The target is a bacteriocin immunity protein from Dialister.

Target sequence: MDSGMYTEREMQCVKEGMGAVRSVLSGTDTEAKRRLLFYLDWYMDPYYKQDISGIKNDLKEILEKVAVSPEEEDIIDEALHLLEGYTDPPYPILAAYWGNLSEKHKPKALYLLQGAG

Starting nanobody, numbered sequentially along the chain: QVQLVETGGGLVQPGGSLRLSCTASGFPFSKAIMNWVRQAPGKGLEWLSGIGSYGGLTFYADSVKGRFTISRDNAKNTLYLQMNSLQPDDTAVYFCARGAPGLLDLRGGYWGQGTQVTVSS

Modelled complex:
């Protein structure tokens, strides 16, 4: 089977640890970021019963940083989606750098900052 | 009861187009990663495309990249595959599937009966 879902590298990245995840998501390879965020959408979903309790706070911090960074629109959208779906308040990085977000993204960010899930 | 029902298949000439639909029920579709896979006669399963739960991130196998487009409408619990430039080698039963990434467990997801696509030369 062609593994065109791009998940094998992403699985290995998460297995290596949050330093590796952080390195990809702060780097310059936009397609690698998209693939990793796609994998995380599966990995963080409690329906699939992956145990993320030991890394959830690290993932939350990383996703907050992505959301406030100068990224492509769809990457920011996905970071905010993952925060809303799979993490809990508070969001101190999002709050501190809220002004960096475009007007398109500010409504979702405000929703998160007000504690609504 | 989880259900996935694929529709939209049929007989088409080479170079033609079809749009497949997959209607889902019994699970939180808007929170699920969804995929299209196919099985040609006498062959194994081939993963074709995946889409994130938000619908913004899409991925394609090299064999269909540029010809097929995956999309979803979470309000209708429906997944789509637009197939253009169809060739005889695209003849297969097409299935939608939820579940883990293709490397880990496509077989652990639920599958419908599929929809037959036949590209006659």
């Amino acid at each position: 089977m062609d593994s065109g879902m791009y998940t094998e590298r992403e699985m290995q990245c998460v297995k290596e640890g949050m330093g590796a995840v952080r390195s990809v998501l702060s780097g310059t390879d936009t397609e690698a970021k998209r693939r990793l965020l796609f994998y995380l959408d599966w990995y963080m979903d409690p329906y699939y019963k992956q145990d993320i309790s030991g890394i959830k706070n690290d993932l939350k911090e990383i996703l907050e940083k992505v959301a406030v960074s100068p990224e492509e629109e769809d990457i920011i959208d996905e970071a905010l989606h993952l925060l809303e779906g799979y993490t809990d308040p508070p969001y101190p990085i999002l709050a501190a750098y809220w002004g960096n977000l475009s007007e398109k993204h500010k409504p979702k960010a405000l929703y998160l900052l007000q504690g609504a899930g | 009861q989880v259900q996935l029902v694929e529709t939209g298949g049929g007989l088409v000439q080479p170079g033609g187009s079809l749009r497949l639909s997959c209607t889902a029920s019994g699970f939180p579709f808007s929170k699920a990663i969804m995929n299209w896979v196919r099985q040609a006669p006498g062959k194994g399963l081939e993963w074709l495309s995946g889409i994130g739960s938000y619908g913004g991130l899409t991925f394609y196998a090299d064999s269909v990249k540029g010809r097929f487009t995956i999309s979803r409408d979470n309000a209708k619990n429906t997944l789509y595959l637009q197939m253009n430039s169809l060739q005889p080698d695209d003849t297969a039963v097409y299935f939608c599937a939820r579940g883990a990434p293709g490397l880990l467990d496509l077989r652990g997801g639920y599958w419908g009966q599929g929809t037959q696509v036949t590209v006659s030369s």

All structures and binding effects described here are computed predictions that would need confirming by experiment.

## Round 1: G102E and L106W

With G102E and L106W, both in CDR3, the binder is predicted to hold the target less tightly. In the starting design, Gly102 only grazes the target's Met1, Met5 and Thr7, while Leu106 makes no steady contact. The variant has no reliable pose, so its contacts cannot be read and neither mutation can be singled out. The starting design remains the running best.

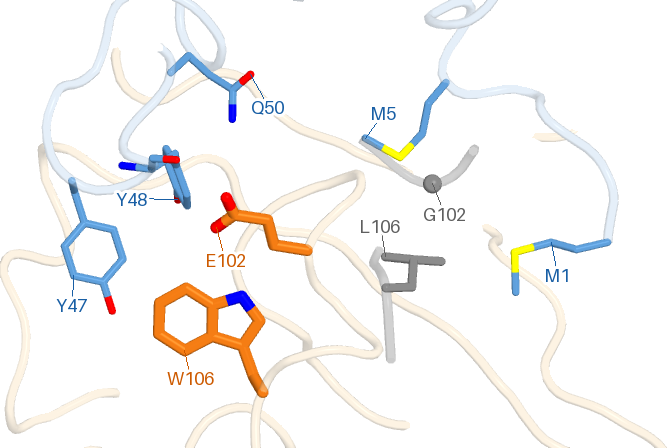
G102E and L106W are laid onto the starting pose near target Met1, Met5, Tyr47, Tyr48 and Gln50, with old side chains in gray, new ones in orange and target residues in blue. These views use one predicted model apiece and draw its polar contacts as dashes; the discussion ignores those that don't recur across predictions.

## Round 2: Y54S

The Y54S variant is predicted to bind much more strongly. Tyr54, in CDR2, rests against Asp77 and His81 on a target helix. Serine keeps the His81 contact and adds a hydrogen bond to the target's Glu78.

Elsewhere, binder Ser30 and Lys31 gain backbone hydrogen bonds to target His81 and Tyr86, respectively, and binder Arg98 forms a salt bridge with target Asp45. Removing the bulky ring may let all these loops settle more closely. Y54S is carried forward.

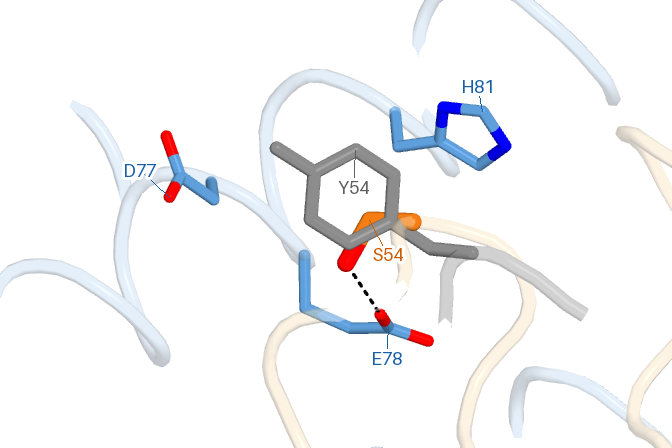
Y54S is shown with target Asp77, Glu78 and His81.

## Round 3: G50A and G56S

Together, G50A and G56S are expected to benefit binding relative to the running best. Both CDR2 glycines make only glancing contact, Gly50 with target Phe38 and Gly56 with target Asp74. Ala50 now packs against the target's Met5 and Phe38, while Ser56 meets its Asp74 and Asp77 and hydrogen bonds to the latter.

These small side chains plausibly fill spare room, though the gain cannot be assigned to either alone. Both join the running best.

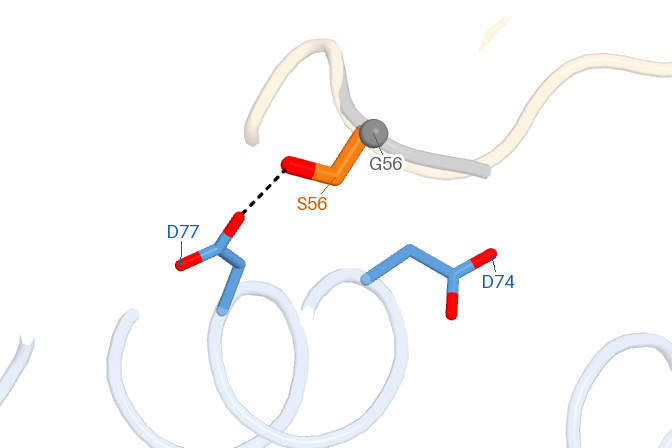
G56S is shown with target Asp74 and Asp77.

## Round 4: R98G

With R98G, the modelled binder appears to bind far less tightly. Arg98, in CDR3, pairs its positive charge with the target's Asp45 and lies against its Tyr47. Glycine makes no steady contact, and the pose shifts.

Binder Pro28, Leu104 and Leu106 find new contacts, but the backbone hydrogen bonds of Ser30 and Lys31 disappear, and Ile33 leaves target Asp41. This suggests that the arginine helps position the whole nanobody. Arg98 stays.

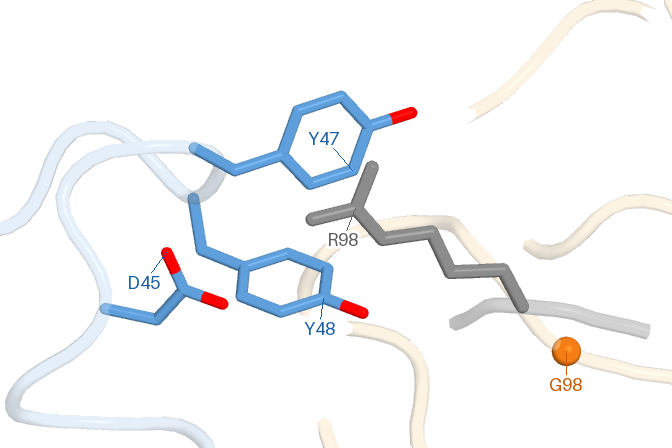
R98G is shown with target Asp45, Tyr47 and Tyr48.

## Round 5: L57P

L57P is expected to be highly detrimental to binding. Leu57, in CDR2, nestles among the target's Arg34, Leu37, Phe38, Asp74 and Glu78, bridging two helical stretches. With proline, no dependable pose emerges. Proline has less reach than leucine and restricts the backbone, so it could both remove hydrophobic packing and distort the loop. The mutation is dropped.

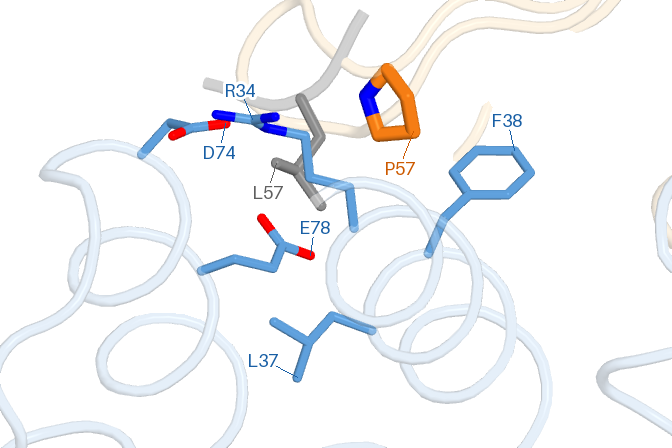
L57P is shown with target Arg34, Leu37, Phe38, Asp74 and Glu78.

## Round 6: F59R and Y110M

The variant carrying F59R and Y110M is predicted to bind much less strongly. Phe59, in CDR2, packs against the target's Met5, Arg34, Arg35 and Phe38. Arginine loses the Arg34 contact, though it hydrogen bonds to the target backbone at Gly4 and Met5. In CDR3, Tyr110 leans on target Tyr47, which methionine hardly reaches.

A positive charge near the target's arginines may be costly, as may the loss of either aromatic ring, but the effects cannot be separated. Neither mutation is kept.

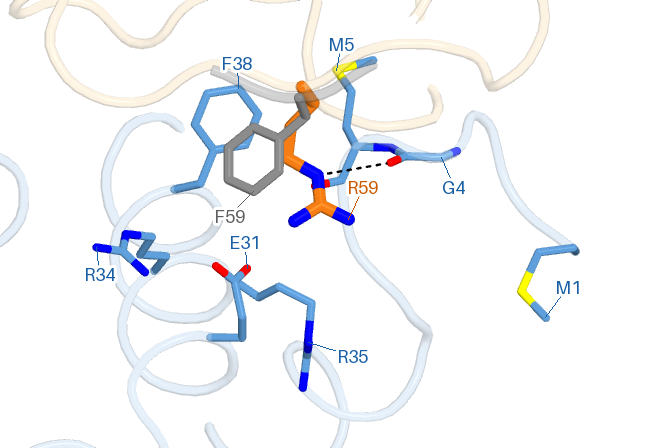
F59R is shown with target residues including Gly4, Met5, Arg34, Arg35 and Phe38.

## Round 7: S54R

With S54R, the binder is predicted to hold the target far less tightly. Ser54 hydrogen bonds to target Glu78 and sits against His81 on the same helix. Arginine might seem a natural partner for this acidic area, yet the variant cannot be placed with confidence. As with tyrosine at this position, size is a likely problem. Ser54 stays.

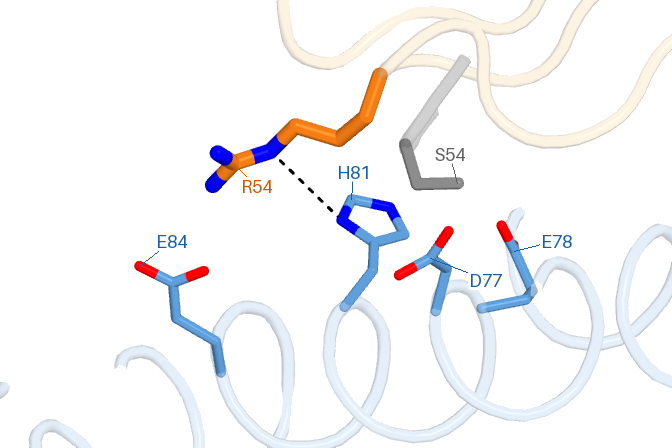
S54R is shown with target Asp77, Glu78, His81 and Glu84.

## Round 8: K31N

The K31N variant is predicted to bind about as strongly as the running best. Lys31, in CDR1, hydrogen bonds to the backbone of target Gly85. Asparagine gives that up but keeps both the packing and the backbone hydrogen bond with target Tyr86. The lysine's bond to Gly85 therefore seems to add little. The running best is unchanged.

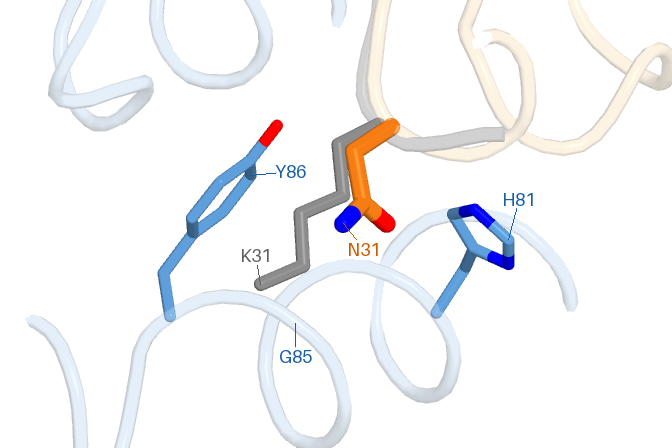
K31N is shown with target His81, Gly85 and Tyr86.

## Round 9: I33R and S56D

Together, I33R and S56D are expected to harm binding severely. Ile33, in CDR1, fits against the target's Phe38, Asp41 and Trp42, while Ser56 sits by its Asp74 and Asp77.

The variant yields no trustworthy pose. Arginine would bring a long, charged side chain onto a largely aromatic patch, and aspartate would put a negative charge beside acidic residues. Either could be responsible, and both are discarded.

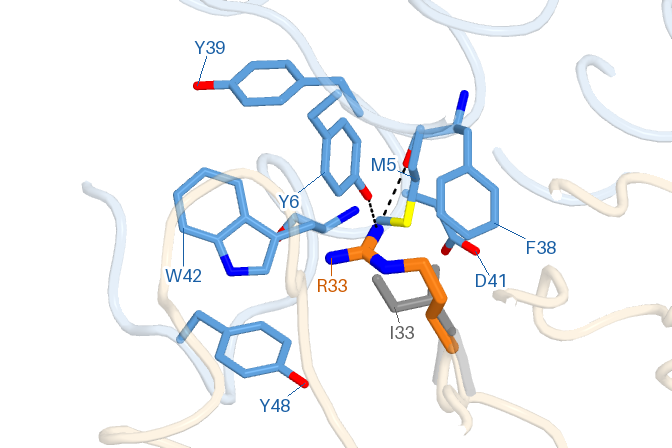
I33R is shown with target residues including Phe38, Asp41 and Trp42.

## Round 10: S53R

With S53R, the binder's computed grip on the target is much weaker. Ser53, in CDR2, uses both its backbone and its hydroxyl to hydrogen bond with target Asp41 and His81. No convincing pose is found for the arginine variant, whose side chain is probably too long for this close network. Ser53 is retained.

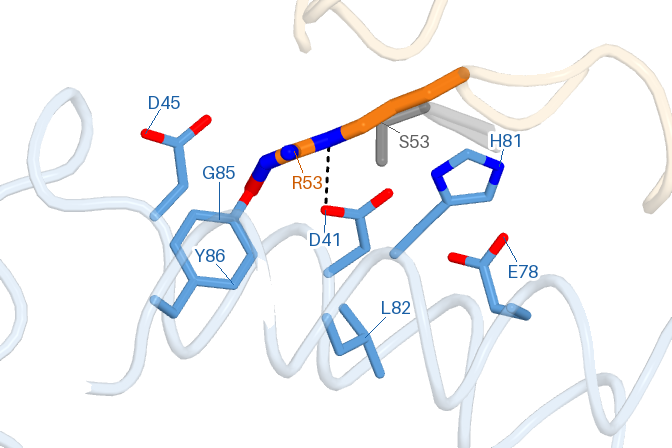
S53R is shown with target residues including Asp41, Asp45, Glu78 and His81.

## Round 11: P101F

The P101F variant is predicted to bind with roughly unchanged strength. Pro101, in CDR3, touches the target's Thr7, Phe38 and Trp42. Phenylalanine keeps Phe38 and exchanges the others for target Met5 and Tyr6. One patch of packing seems to substitute for another, and the running best keeps its proline.

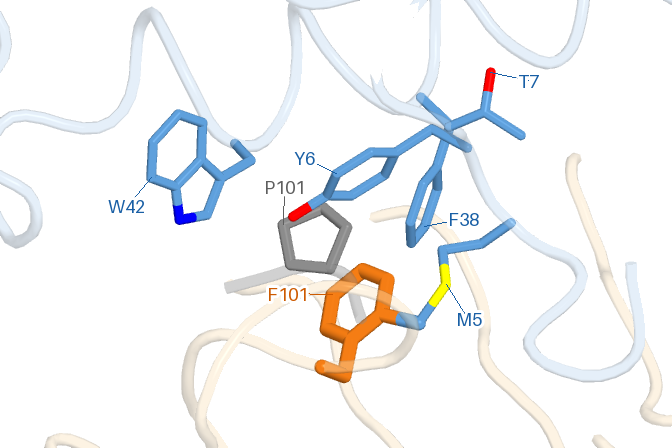
P101F is shown with target Met5, Tyr6, Thr7, Phe38 and Trp42.

## Round 12: K31L

K31L is expected to be beneficial for binding. Like asparagine, leucine loses the hydrogen bond to target Gly85 and preserves the backbone bond to target Tyr86. Farther away, binder Pro101 trades the target's Thr7 and Phe38 for its Tyr6.

A hydrophobic side chain may suit the surroundings of the Tyr86 ring, but the contacts do not clearly explain the gain. K31L joins the running best.

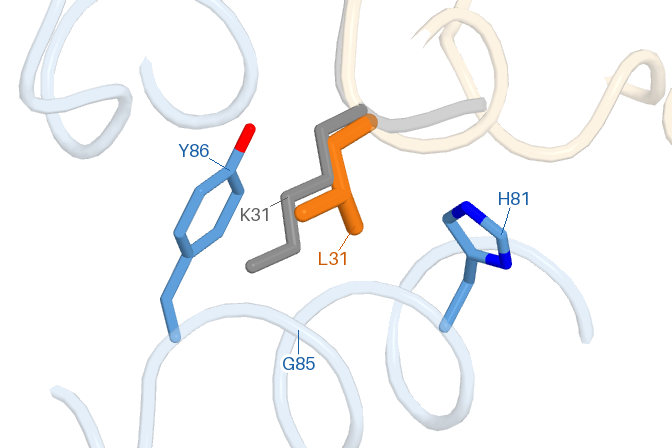
K31L is shown with target His81, Gly85 and Tyr86.

## Round 13: L31A

With L31A, the modelled binder appears to bind less tightly. The backbone hydrogen bond to target Tyr86 survives, while binder Ala50 loses contact with target Met5.

Lysine, asparagine, leucine and alanine all make that backbone bond, so it cannot account for their order. Leucine may offer a useful combination of size and nonpolar surface, and it stays.

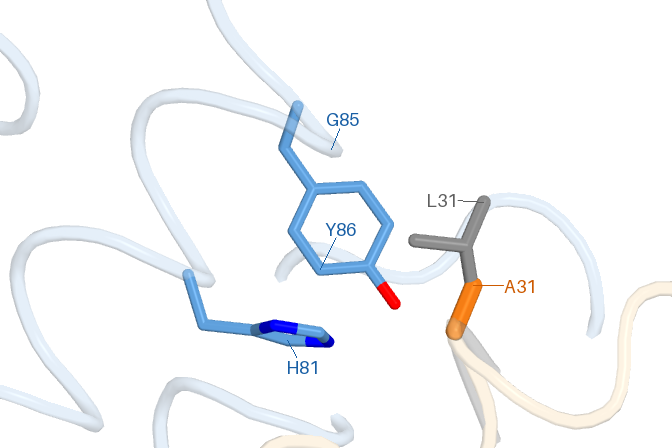
L31A is shown with target His81, Gly85 and Tyr86.

## Round 14: G99V

The G99V variant is predicted to bind more strongly. Glycine and valine at this CDR3 position make the same backbone hydrogen bond to target Tyr48. The changes come farther along the loop, where Pro101 moves from target Tyr6 back to Thr7, and Gly102 gains a backbone-to-backbone hydrogen bond with target Met5.

Valine is much less flexible than glycine and may steady the loop in a helpful shape. G99V is carried forward.

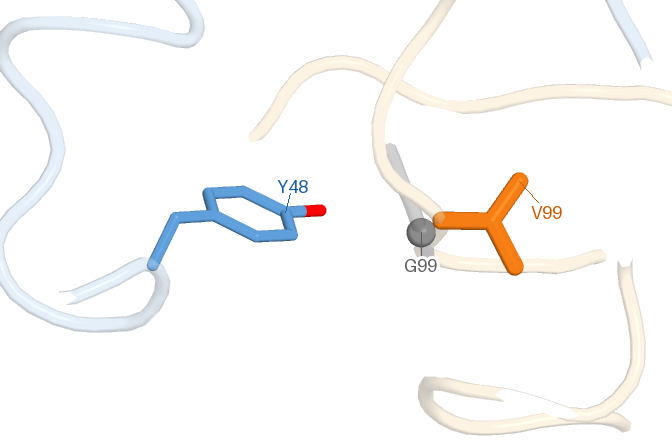
G99V is shown with target Tyr48.

## Round 15: G52Y

Relative to the running best, G52Y is expected to be very damaging to binding. Gly52, in CDR2, just brushes the target's Phe38, Asp41 and Glu78. Such light contact can look like room to grow, but the tyrosine variant has no reliable pose. Glycine's lack of a side chain may be what lets the loop approach so closely. Gly52 stays.

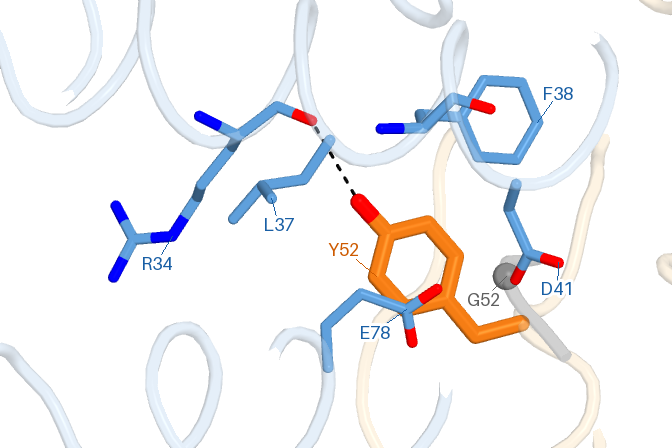
G52Y is shown with target Arg34, Leu37, Phe38, Asp41 and Glu78.

## Round 16: I33M

With I33M, the binder is predicted to bind far less tightly. Methionine keeps isoleucine's contacts with target Phe38 and Trp42 but loses Asp41. Binder Leu31 also loses packing against target Tyr86, and binder Gly102 its hydrogen bond to target Met5.

Hydrophobicity alone seems insufficient here, and isoleucine's compact, branched shape may help seat the surrounding loops. The mutation is dropped.

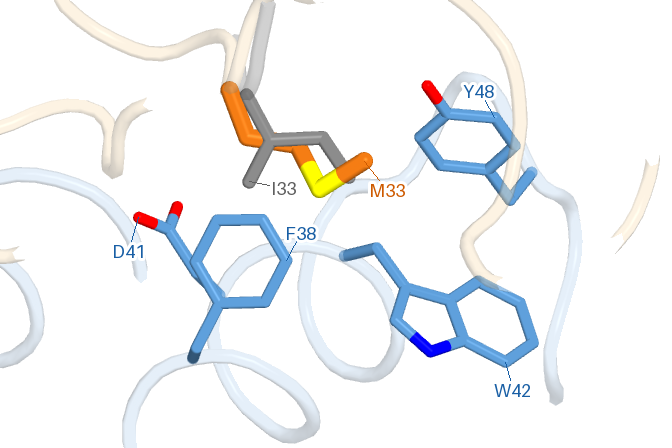
I33M is shown with target Phe38, Asp41, Trp42 and Tyr48.

## Round 17: S54N

The S54N variant is predicted to bind much less strongly. Asparagine still touches target His81, but hydrogen bonds to the backbone of target Asp77 in place of Glu78. In CDR1, Ser30 loses its bond to target His81, and Leu31 its packing against target Gly85 and Tyr86.

Alongside tyrosine and arginine, this suggests that even modest extra bulk at position 54 upsets the fit. Ser54 stays.

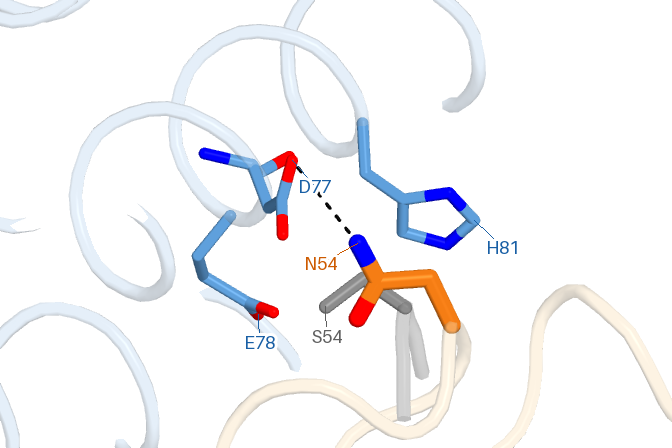
S54N is shown with target Asp77, Glu78 and His81.

## The overall best design

The best design in the series carries K31L, G50A, Y54S, G56S and G99V. It has a confidently modelled interface and is predicted to bind far more strongly than the start.

Its sequence: QVQLVETGGGLVQPGGSLRLSCTASGFPFSLAIMNWVRQAPGKGLEWLSAIGSSGSLTFYADSVKGRFTISRDNAKNTLYLQMNSLQPDDTAVYFCARVAPGLLDLRGGYWGQGTQVTVSS

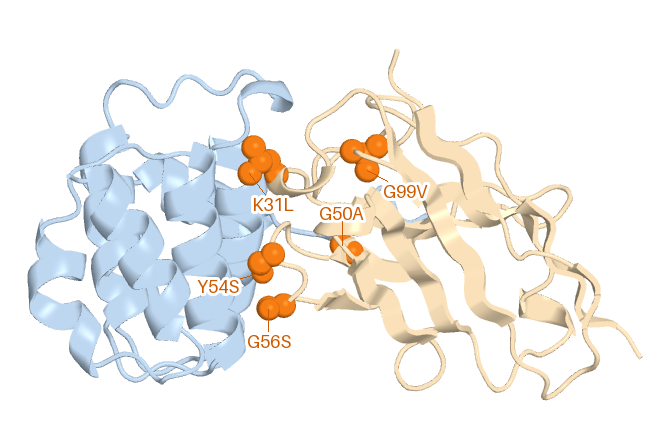
The whole final complex is shown with the target in pale blue, the binder in pale orange and the side chains that differ from the start as orange spheres.

## What this target wants from a binder

The predictions favor small residues in CDR2, facing the target's Asp41, Asp77, Glu78 and His81. That means glycine at binder position 52 and hydrogen-bonding serines at 53 and 54, with Ala50 and Ser56 helping as a pair. Around target Phe38, they favor well-fitted hydrophobic side chains: branched Ile33 and Leu57 and, less certainly, aromatic Phe59.

In CDR3, the preference is for Arg98 opposite target Asp45 and for valine over glycine at 99, while 101 accepts proline or phenylalanine. In CDR1, leucine is the best of the residues tried at 31.

The predictions argue against added bulk at binder positions 52 to 54, proline at 57, methionine at 33 and removing the side chain at 98. Even where the target is acidic, a close fit appears to matter more than an extra positive charge.